# A nanobody against a PadR family regulator

An arginine on one of the target's helices meets two loops of the starting nanobody, while a third loop reaches toward a glutamate. The target is a PadR family transcriptional regulator from Bacillales.

Target sequence: MNSLAYAILGVVSRTPVSGYDLGKRLELLWAANLSQIYPILSKLEEKELVRYELIEQIGKPNKKKYYVTEKGTQKLRTWIQEIPAEPIIRDEFIIKFYSIWLTDSEVAIQLLNNRKKIYLKKQQHFSEEVKKMEEDPTIDPTDKTLNHFSRYLLLTRRIRIFQFELDWCDDVLRLINQHN

Starting nanobody: QVQLQESGGGLVQPGGSLRLSCAASGLTYMINAMGWFRQAPGKEREFVAMINWLGDYTDYADSVKGRFTISRDNGKNTVYLQMDSLKPEDTAVYYCAASLRLLFRRLKESDVDSWGQGTQVTVSS

This is the structural model for those sequences.
Amino acid sequence: MNSLAYAILGVVSRTPVSGYDLGKRLELLWAANLSQIYPILSKLEEKELVRYELIEQIGKPNKKKYYVTEKGTQKLRTWIQEIPAEPIIRDEFIIKFYSIWLTDSEVAIQLLNNRKKIYLKKQQHFSEEVKKMEEDPTIDPTDKTLNHFSRYLLLTRRIRIFQFELDWCDDVLRLINQHN
Amino acid sequence: QVQLQESGGGLVQPGGSLRLSCAASGLTYMINAMGWFRQAPGKEREFVAMINWLGDYTDYADSVKGRFTISRDNGKNTVYLQMDSLKPEDTAVYYCAASLRLLFRRLKESDVDSWGQGTQVTVSS
Repeated sequence: MNSLAYAILGVVSRTPVSGYDLGKRLELLWAANLSQIYPILSKLEEKELVRYELIEQIGKPNKKKYYVTEKGTQKLRTWIQEIPAEPIIRDEFIIKFYSIWLTDSEVAIQLLNNRKKIYLKKQQHFSEEVKKMEEDPTIDPTDKTLNHFSRYLLLTRRIRIFQFELDWCDDVLRLINQHN
Repeated sequence: QVQLQESGGGLVQPGGSLRLSCAASGLTYMINAMGWFRQAPGKEREFVAMINWLGDYTDYADSVKGRFTISRDNGKNTVYLQMDSLKPEDTAVYYCAASLRLLFRRLKESDVDSWGQGTQVTVSS
């Protein structure tokens, strides 16, 4: 099983979910589209790590709601205890900026502003998720004994990473403007 | 661990102004929100104001709205409470509070992970 399969298993383990809604919930862990998700769900079901129930919808096709099995929970529990692989980060902006000396400041400003736009949108998105968790009276995101704790920590960590990226872009924009 | 140091308290006449400061040190990168609570003699400690570390969420107790302004210093882990149009009812020990847990809702005492020692504000003619 690959990391996306374990990410899907992890999301289903937290709460029963449709394949469609899985895509939204995976955004924190592993960007994936439905064409990547549905084959993995089928394989997880074949291995008896998840099961589904058909849910009737008025005016819409029936949807599969996926549940983790005991076998699925144990598989995930074992995998969590293994040392994770070193992360691989690929960021095309970094490659372009490394060679920015081959261009002019207008290109650098454009690249930086585009990067800011991307991270502003991401930060707003994840901030809305944190806000929903904090406003929900049935959720205590800071209780270490509940499944919400780790998700809250990962969400707030993401927001801090995005803010670092935004601040770095602003700092570089200020440096470029000082030398113009 | 986070340590908090308040300053700026004192004696002021009704209608006057004071500015409280709270500087955080230690594991400051883990602070999600900072704010102020106050405790008058013989009363329970009550929420006054808060601001999150992003600066995009603030909240105020109804009793201080329009008179008090919370702000934070860019690039520093310091928050300020500007208190204008002070009333005798504002007399209290003001405590800086930090939470490692909440970004987008009003702090309760149970959400606070670190407290300052308190600074006295006295509004008296």

All structures and binding effects here come from computer prediction, not laboratory measurement. Numbering is sequential along each chain, with no antibody scheme. Residues named below belong to the target if numbered 120 or higher, and otherwise to the binder. Each candidate is compared with the baseline, the best design so far.

## The loops facing Arg160 and Glu134

Problem: In CDR1, Tyr29 hydrogen-bonds through its backbone to the target's Arg160. In CDR2, Leu54 rests against Ile159 and Gln163. Does Tyr29Phe/Leu54Trp make the binder stickier?

Solution: No, it is predicted to be less sticky, with no reliable placement. Tryptophan may crowd the helix, but neither substitution is tested alone. The baseline stays.

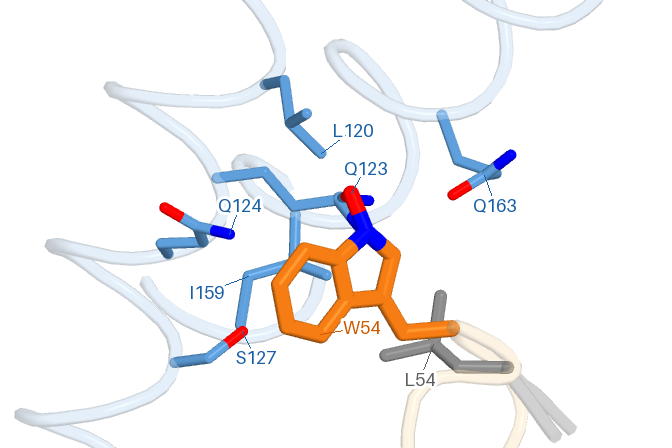
Leu54Trp near Gln123, Ile159 and Gln163, with the old side chain gray, the new one orange and target residues blue. Each close-up shows one of several predicted models, with close polar atoms joined by dashes; the text follows the consensus of the predictions, so the two can differ.

Problem: Phe104 in CDR3 lies against Ser127, Val130, Lys131 and Glu134, and its backbone bonds to Glu134. Tyr29 bonds to Arg160. Would you expect Tyr29Ser/Phe104Trp to loosen the hold?

Solution: No, the modelled hold tightens, and both substitutions enter the baseline. Both backbone bonds survive, and Trp104 packs against Ser127, Val130, Lys131 and now Ile159. The larger ring may span the helices better, though Ser29 could also contribute.

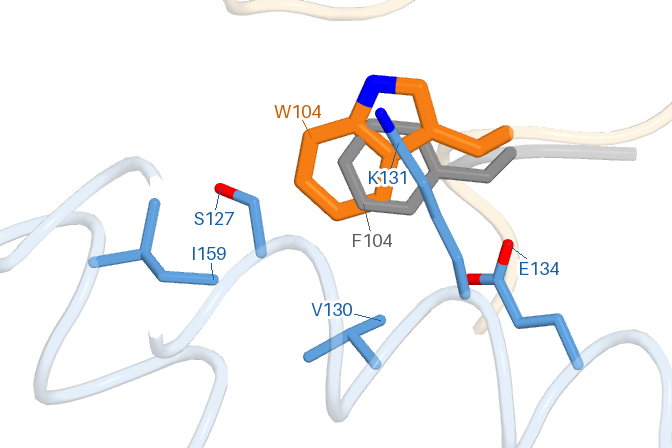
Phe104Trp among Ser127, Val130, Lys131, Glu134 and Ile159.

Problem: Leu102 in CDR3 touches Glu134 and makes a backbone hydrogen bond to Tyr152. What is your verdict on Leu102Glu: tighter, looser or the same?

Solution: Looser, in a prediction that leaves the pose uncertain. The new carboxylate probably repels Glu134. Leucine stays.

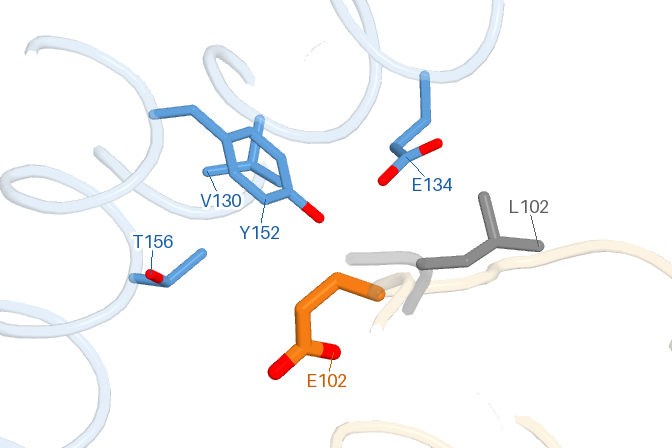
Leu102Glu near Val130, Glu134, Tyr152 and Thr156.

Problem: Ser29 bonds to Arg160 through its backbone. How does Ser29Asp alter the interaction?

Solution: The computed interaction is diminished, so serine stays. Asp29 keeps the backbone bond without forming a salt bridge to Arg160, while Arg101 gains one with Asp140. These contacts do not explain the decline.

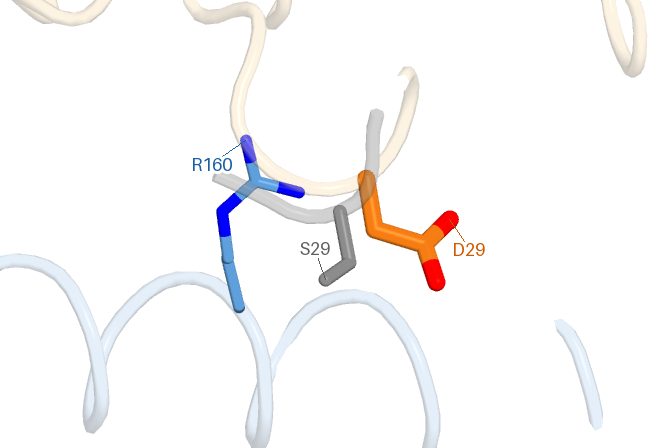
Ser29Asp beside Arg160.

## The tryptophan contacts

Problem: Trp53 in CDR2 lies on Arg160 and Gln163, while Trp104 covers Ser127, Val130, Lys131 and Ile159. Does Trp53Asp/Trp104Tyr make the binder stickier?

Solution: No, it is predicted to be far less sticky and is dropped. No dependable pose emerges. Shrinking both side chains probably sacrifices packing, but their effects cannot be separated.

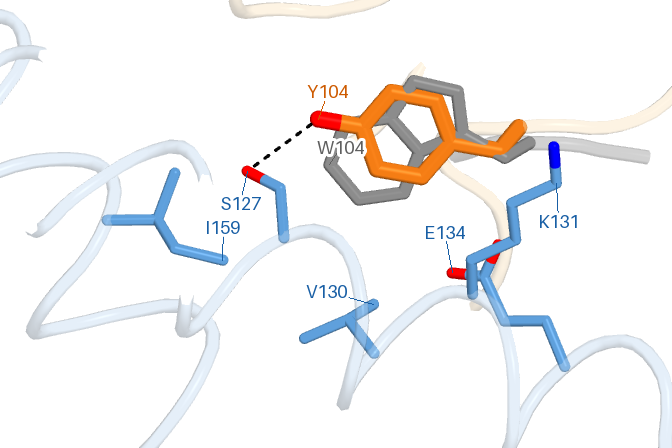
Trp104Tyr among Ser127, Val130, Lys131, Glu134 and Ile159.

Problem: Trp104 covers that same patch and bonds to Glu134 through its backbone. Would you expect Trp104Leu to loosen the hold?

Solution: Yes, the predicted hold loosens greatly, and the binder's position becomes unclear. Hydrophobicity alone seems insufficient where a broad, flat ring can lie across several side chains. Tryptophan stays.

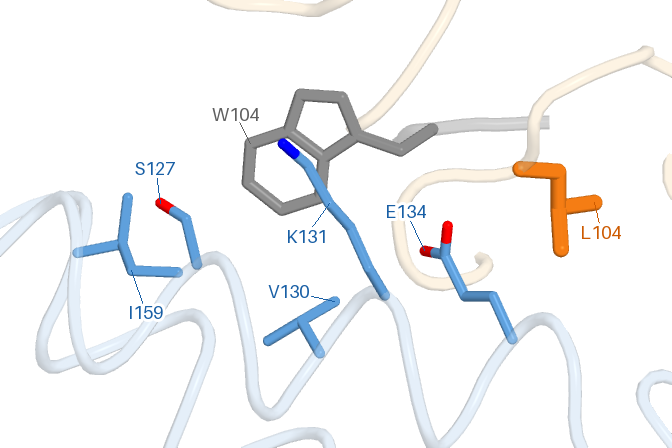
Trp104Leu laid onto the earlier design's pose, near Ser127, Val130, Lys131, Glu134 and Ile159.

## Backbone contacts and their neighbours

Problem: Ile31 in CDR1 makes a backbone hydrogen bond to Arg160. Is binding with Ile31Gly tighter, looser or the same?

Solution: Looser, the model predicts, without settling on a pose. Glycine has the same bonding atoms, but its flexibility may let them drift. Isoleucine stays.

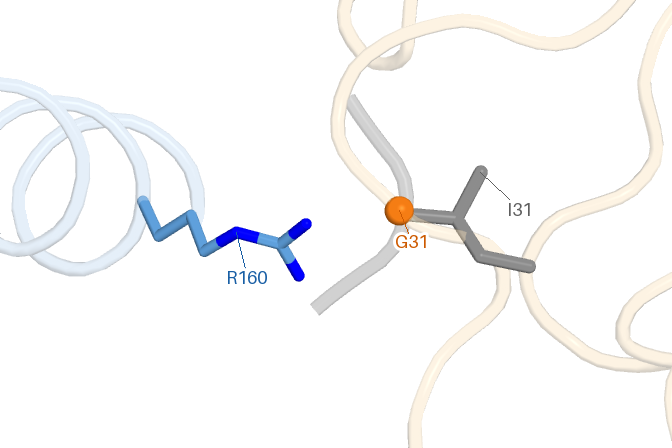
Ile31Gly beside Arg160.

Problem: Leu100 in CDR3 only grazes Tyr152, while Leu102 touches Glu134 and bonds to Tyr152. How does Leu100Ile/Leu102Gln alter the interaction?

Solution: The predicted interaction is essentially unaltered, and the baseline stands. Ile100 brushes Thr142 and Tyr152. Gln102 still touches Glu134 but loses the Tyr152 bond, and Arg101 gains a salt bridge with Asp140. A neutral amide may be tolerated here because it avoids charge repulsion.

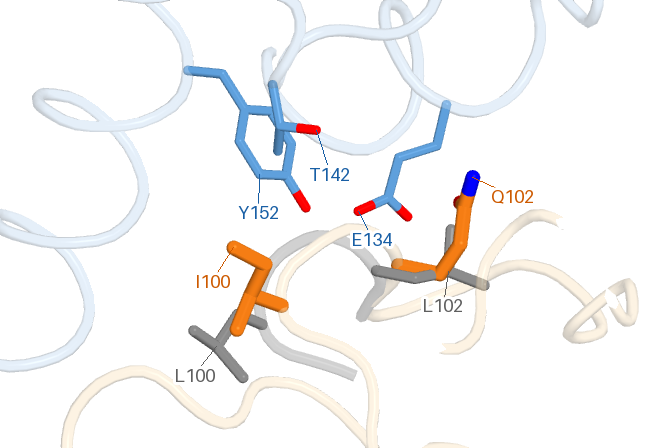
Leu100Ile/Leu102Gln near Glu134, Thr142 and Tyr152.

Problem: Trp53 rests on Arg160 and Gln163, and Leu100 has only slight contact with Tyr152. Does Trp53Thr/Leu100Phe make the binder stickier?

Solution: No, it is modelled as much less sticky, with no trustworthy pose, and is set aside. Threonine cannot offer arginine an aromatic face, but crowding by Phe100 could equally be responsible.

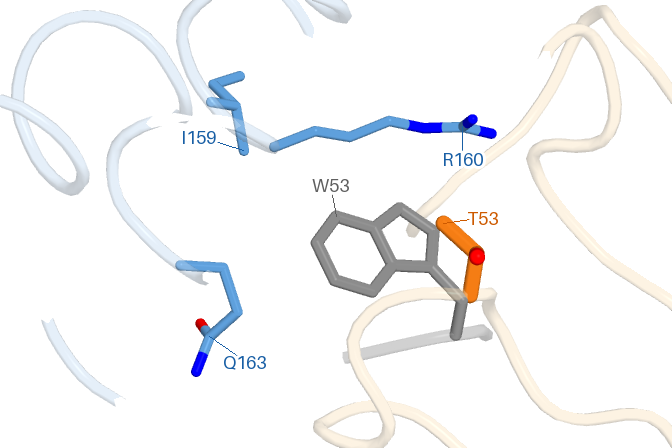
Trp53Thr near Ile159, Arg160 and Gln163.

Problem: Leu102 contacts Glu134 and bonds to Tyr152 through its backbone. Would you expect Leu102Pro to loosen the hold?

Solution: Yes, the computed hold loosens sharply, and the arrangement is unresolved. Proline lacks a backbone NH and restricts the loop's shape, either of which could disrupt bonding. Leucine stays.

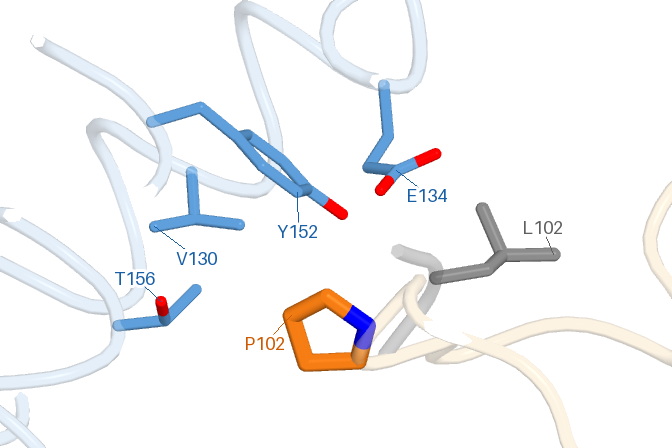
Leu102Pro near Val130, Glu134, Tyr152 and Thr156.

Problem: The backbones of Ile31 and Leu103 bond to Arg160 and Glu134, respectively. What is your verdict on Ile31Lys/Leu103Ile?

Solution: Far looser in the prediction, with no credible placement, so neither is kept. Lysine might repel Arg160, or isoleucine's branching near the backbone might distort CDR3.

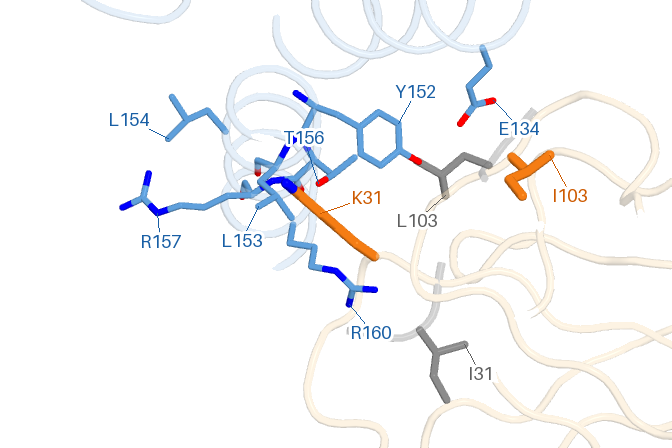
Ile31Lys/Leu103Ile laid onto the earlier design's pose, near Glu134, Tyr152, Arg157 and Arg160.

## The edges of the interface

Problem: Met30 in CDR1 just brushes Leu153 and Arg160. How does Met30Ile alter the interaction?

Solution: The predicted interaction is enhanced, and Ile30 joins the baseline. Its own contacts remain slight, but Asn32 now packs against Thr156 and Arg101 bonds to the backbone of Asp143. The stiffer side chain may help indirectly by shaping CDR1.

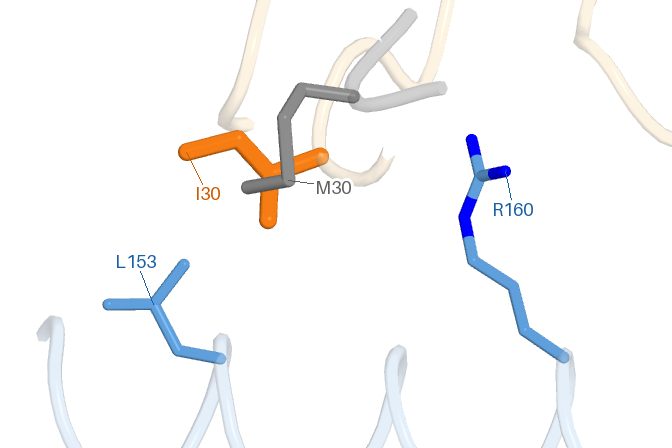
Met30Ile beside Leu153 and Arg160.

Problem: Ser110 in CDR3 lightly touches Pro141 and Thr142. Does Ser110Asn make the binder stickier?

Solution: No, it is computed to be about equally sticky, so serine stays. Asn110 skims only Thr142, and the two contacts just gained by Asn32 and Arg101 disappear. Neither seems essential.

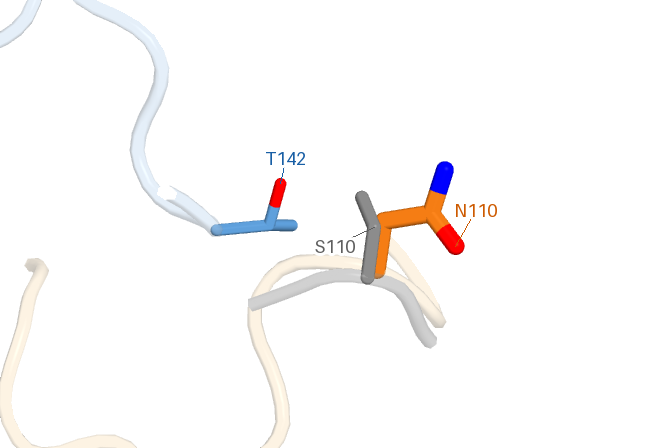
Ser110Asn beside Thr142.

Problem: Ile30 grazes Leu153 and Arg160, while Leu102 meets Glu134 and Tyr152. Would you expect Ile30Glu/Leu102Ile to loosen the hold?

Solution: Yes, the modelled hold loosens greatly, the pose is in doubt, and both are discarded. A charge at 30 might unsettle CDR1, or branching near the backbone at 102 might strain CDR3.

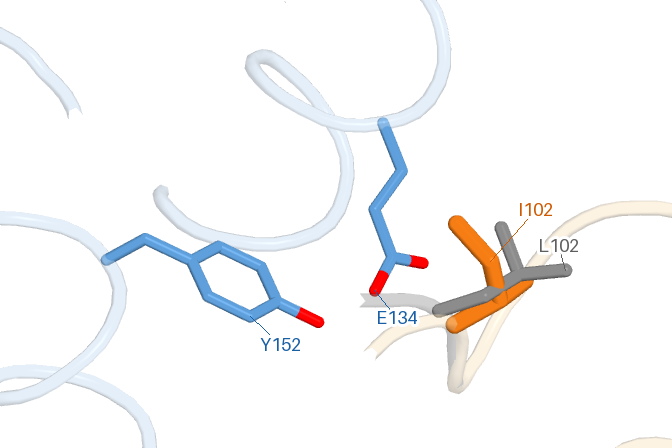
Leu102Ile near Glu134 and Tyr152.

## CDR3 and CDR1 along the helices and target loop

Problem: Trp104 now packs against Ser127, Val130 and Lys131, with its backbone bonded to Glu134. Is binding with Trp104Glu tighter, looser or the same?

Solution: Looser, as predicted binding goes, so tryptophan stays. Glu104 forms a salt bridge with Lys131 but gives up the ring's contacts and the backbone bond. Elsewhere, Asn32 bonds to Arg160 and Leu54 meets Ile159, while Arg101 loses its bonds to Asp143 and Tyr152. The charge pair apparently cannot repay the lost packing.

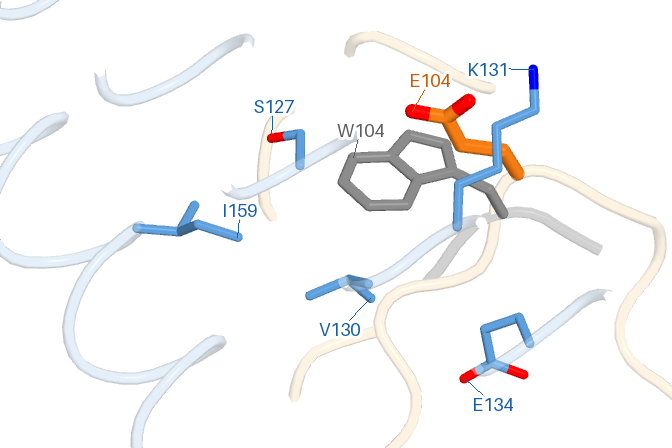
Trp104Glu among Ser127, Val130, Lys131, Glu134 and Ile159.

Problem: Arg101 in CDR3 bonds to Tyr152 and the Asp143 backbone, touches Phe149, and sits near the positive Lys144. How does Arg101Tyr alter the interaction?

Solution: The computed interaction is enhanced, and Tyr101 is carried forward. It bonds to the Pro141 backbone and packs against Pro141, Lys144, Phe149 and Tyr152. Asn32 gains a bond to Arg160, Leu54 meets Ile159 and Leu100 meets Lys144, though residues 102 to 104 lose contacts with Glu134. Replacing charge repulsion with ring packing probably outweighs that loss.

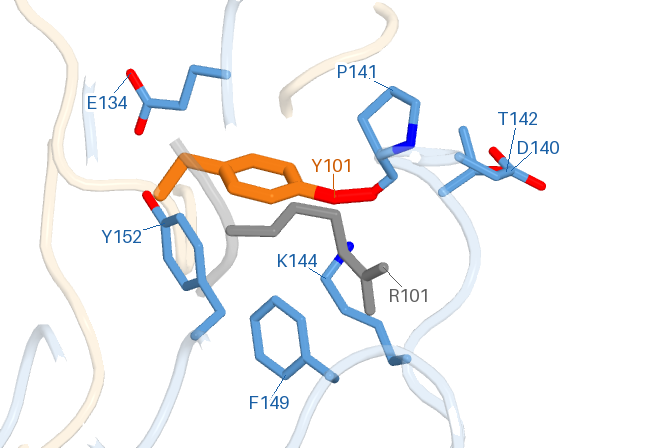
Arg101Tyr near Asp140, Pro141, Lys144, Phe149 and Tyr152.

Problem: Ile31 still bonds to Arg160 through its backbone. Does Ile31Thr make the binder stickier?

Solution: No, predicted stickiness is about equal, and isoleucine stays. Thr31 keeps the bond, and Thr28 adds a backbone bond to Arg160. Threonine branches as isoleucine does, so it may support the loop in a way glycine cannot.

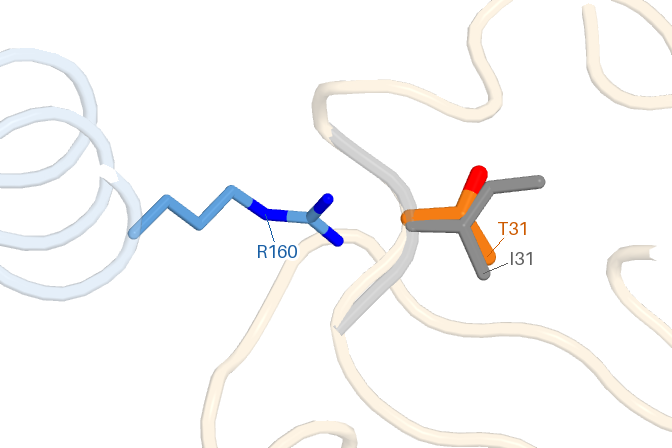
Ile31Thr beside Arg160.

Problem: Leu100 now packs against Lys144 and Phe149, while Leu102 touches Ile159 and bonds to Tyr152. Would you expect Leu100Ala/Leu102Phe to loosen the hold?

Solution: No, the predicted hold tightens, and both are kept. Ala100 touches Thr142, Phe102 packs against Val130 and Ile159, both backbones bond to Tyr152, and that of Phe102 also bonds to Glu134. Tyr101 leaves Phe149 and Tyr152, touching Glu134 and bonding to Asp140. Leu54 reaches Gln123, and Ile30 loses Leu153. Less bulk at 100 may let the ring at 102 settle between the helices, but neither substitution is isolated.

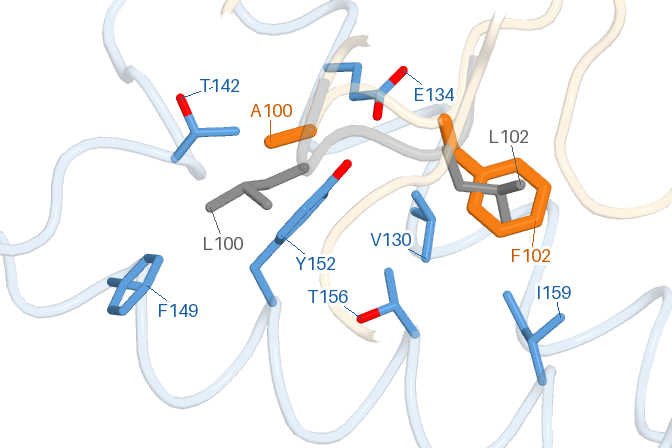
Leu100Ala/Leu102Phe near Val130, Glu134, Thr142, Tyr152 and Ile159.

## The assembled interface

The best design carries Tyr29Ser/Met30Ile/Leu100Ala/Tyr101 in place of arginine/Leu102Phe/Phe104Trp. It is predicted to bind far better than the start, with a confidently modelled interface.

Final nanobody: QVQLQESGGGLVQPGGSLRLSCAASGLTSIINAMGWFRQAPGKEREFVAMINWLGDYTDYADSVKGRFTISRDNGKNTVYLQMDSLKPEDTAVYYCAASAYFLWRRLKESDVDSWGQGTQVTVSS

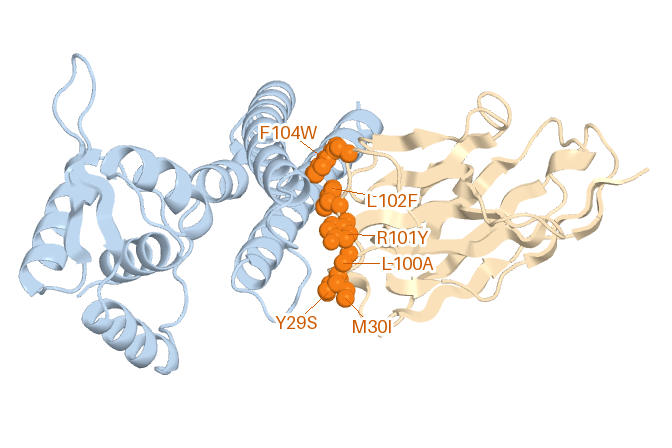
The final complex, with the target pale blue, the binder pale orange and side chains that differ from the start as orange spheres.

## What this target wants

Around the target's Arg160, the predictions favor backbone bonds from binder positions 29 and 31, plus a hydrogen bond from Asn32. Isoleucine suits position 30, and isoleucine or threonine suits 31. Trp53 covers Arg160 and Gln163, with Leu54 against Gln123 and Ile159, although these two were only ever changed alongside other positions.

In CDR3, the predictions favor aromatic rings: tyrosine at 101 against the Asp140 to Thr142 loop, phenylalanine at 102 on Val130 and Ile159 (paired with alanine at 100), and tryptophan at 104 across Ser127, Val130 and Lys131. Backbone bonds from 100, 102 and 103 tie this loop to Tyr152 and Glu134.

They disfavor acidic side chains at 29, 102 and 104, even where a salt bridge forms, as well as a positive charge at 101. Glycine at 31, proline at 102 and leucine at 104 also weaken predicted binding.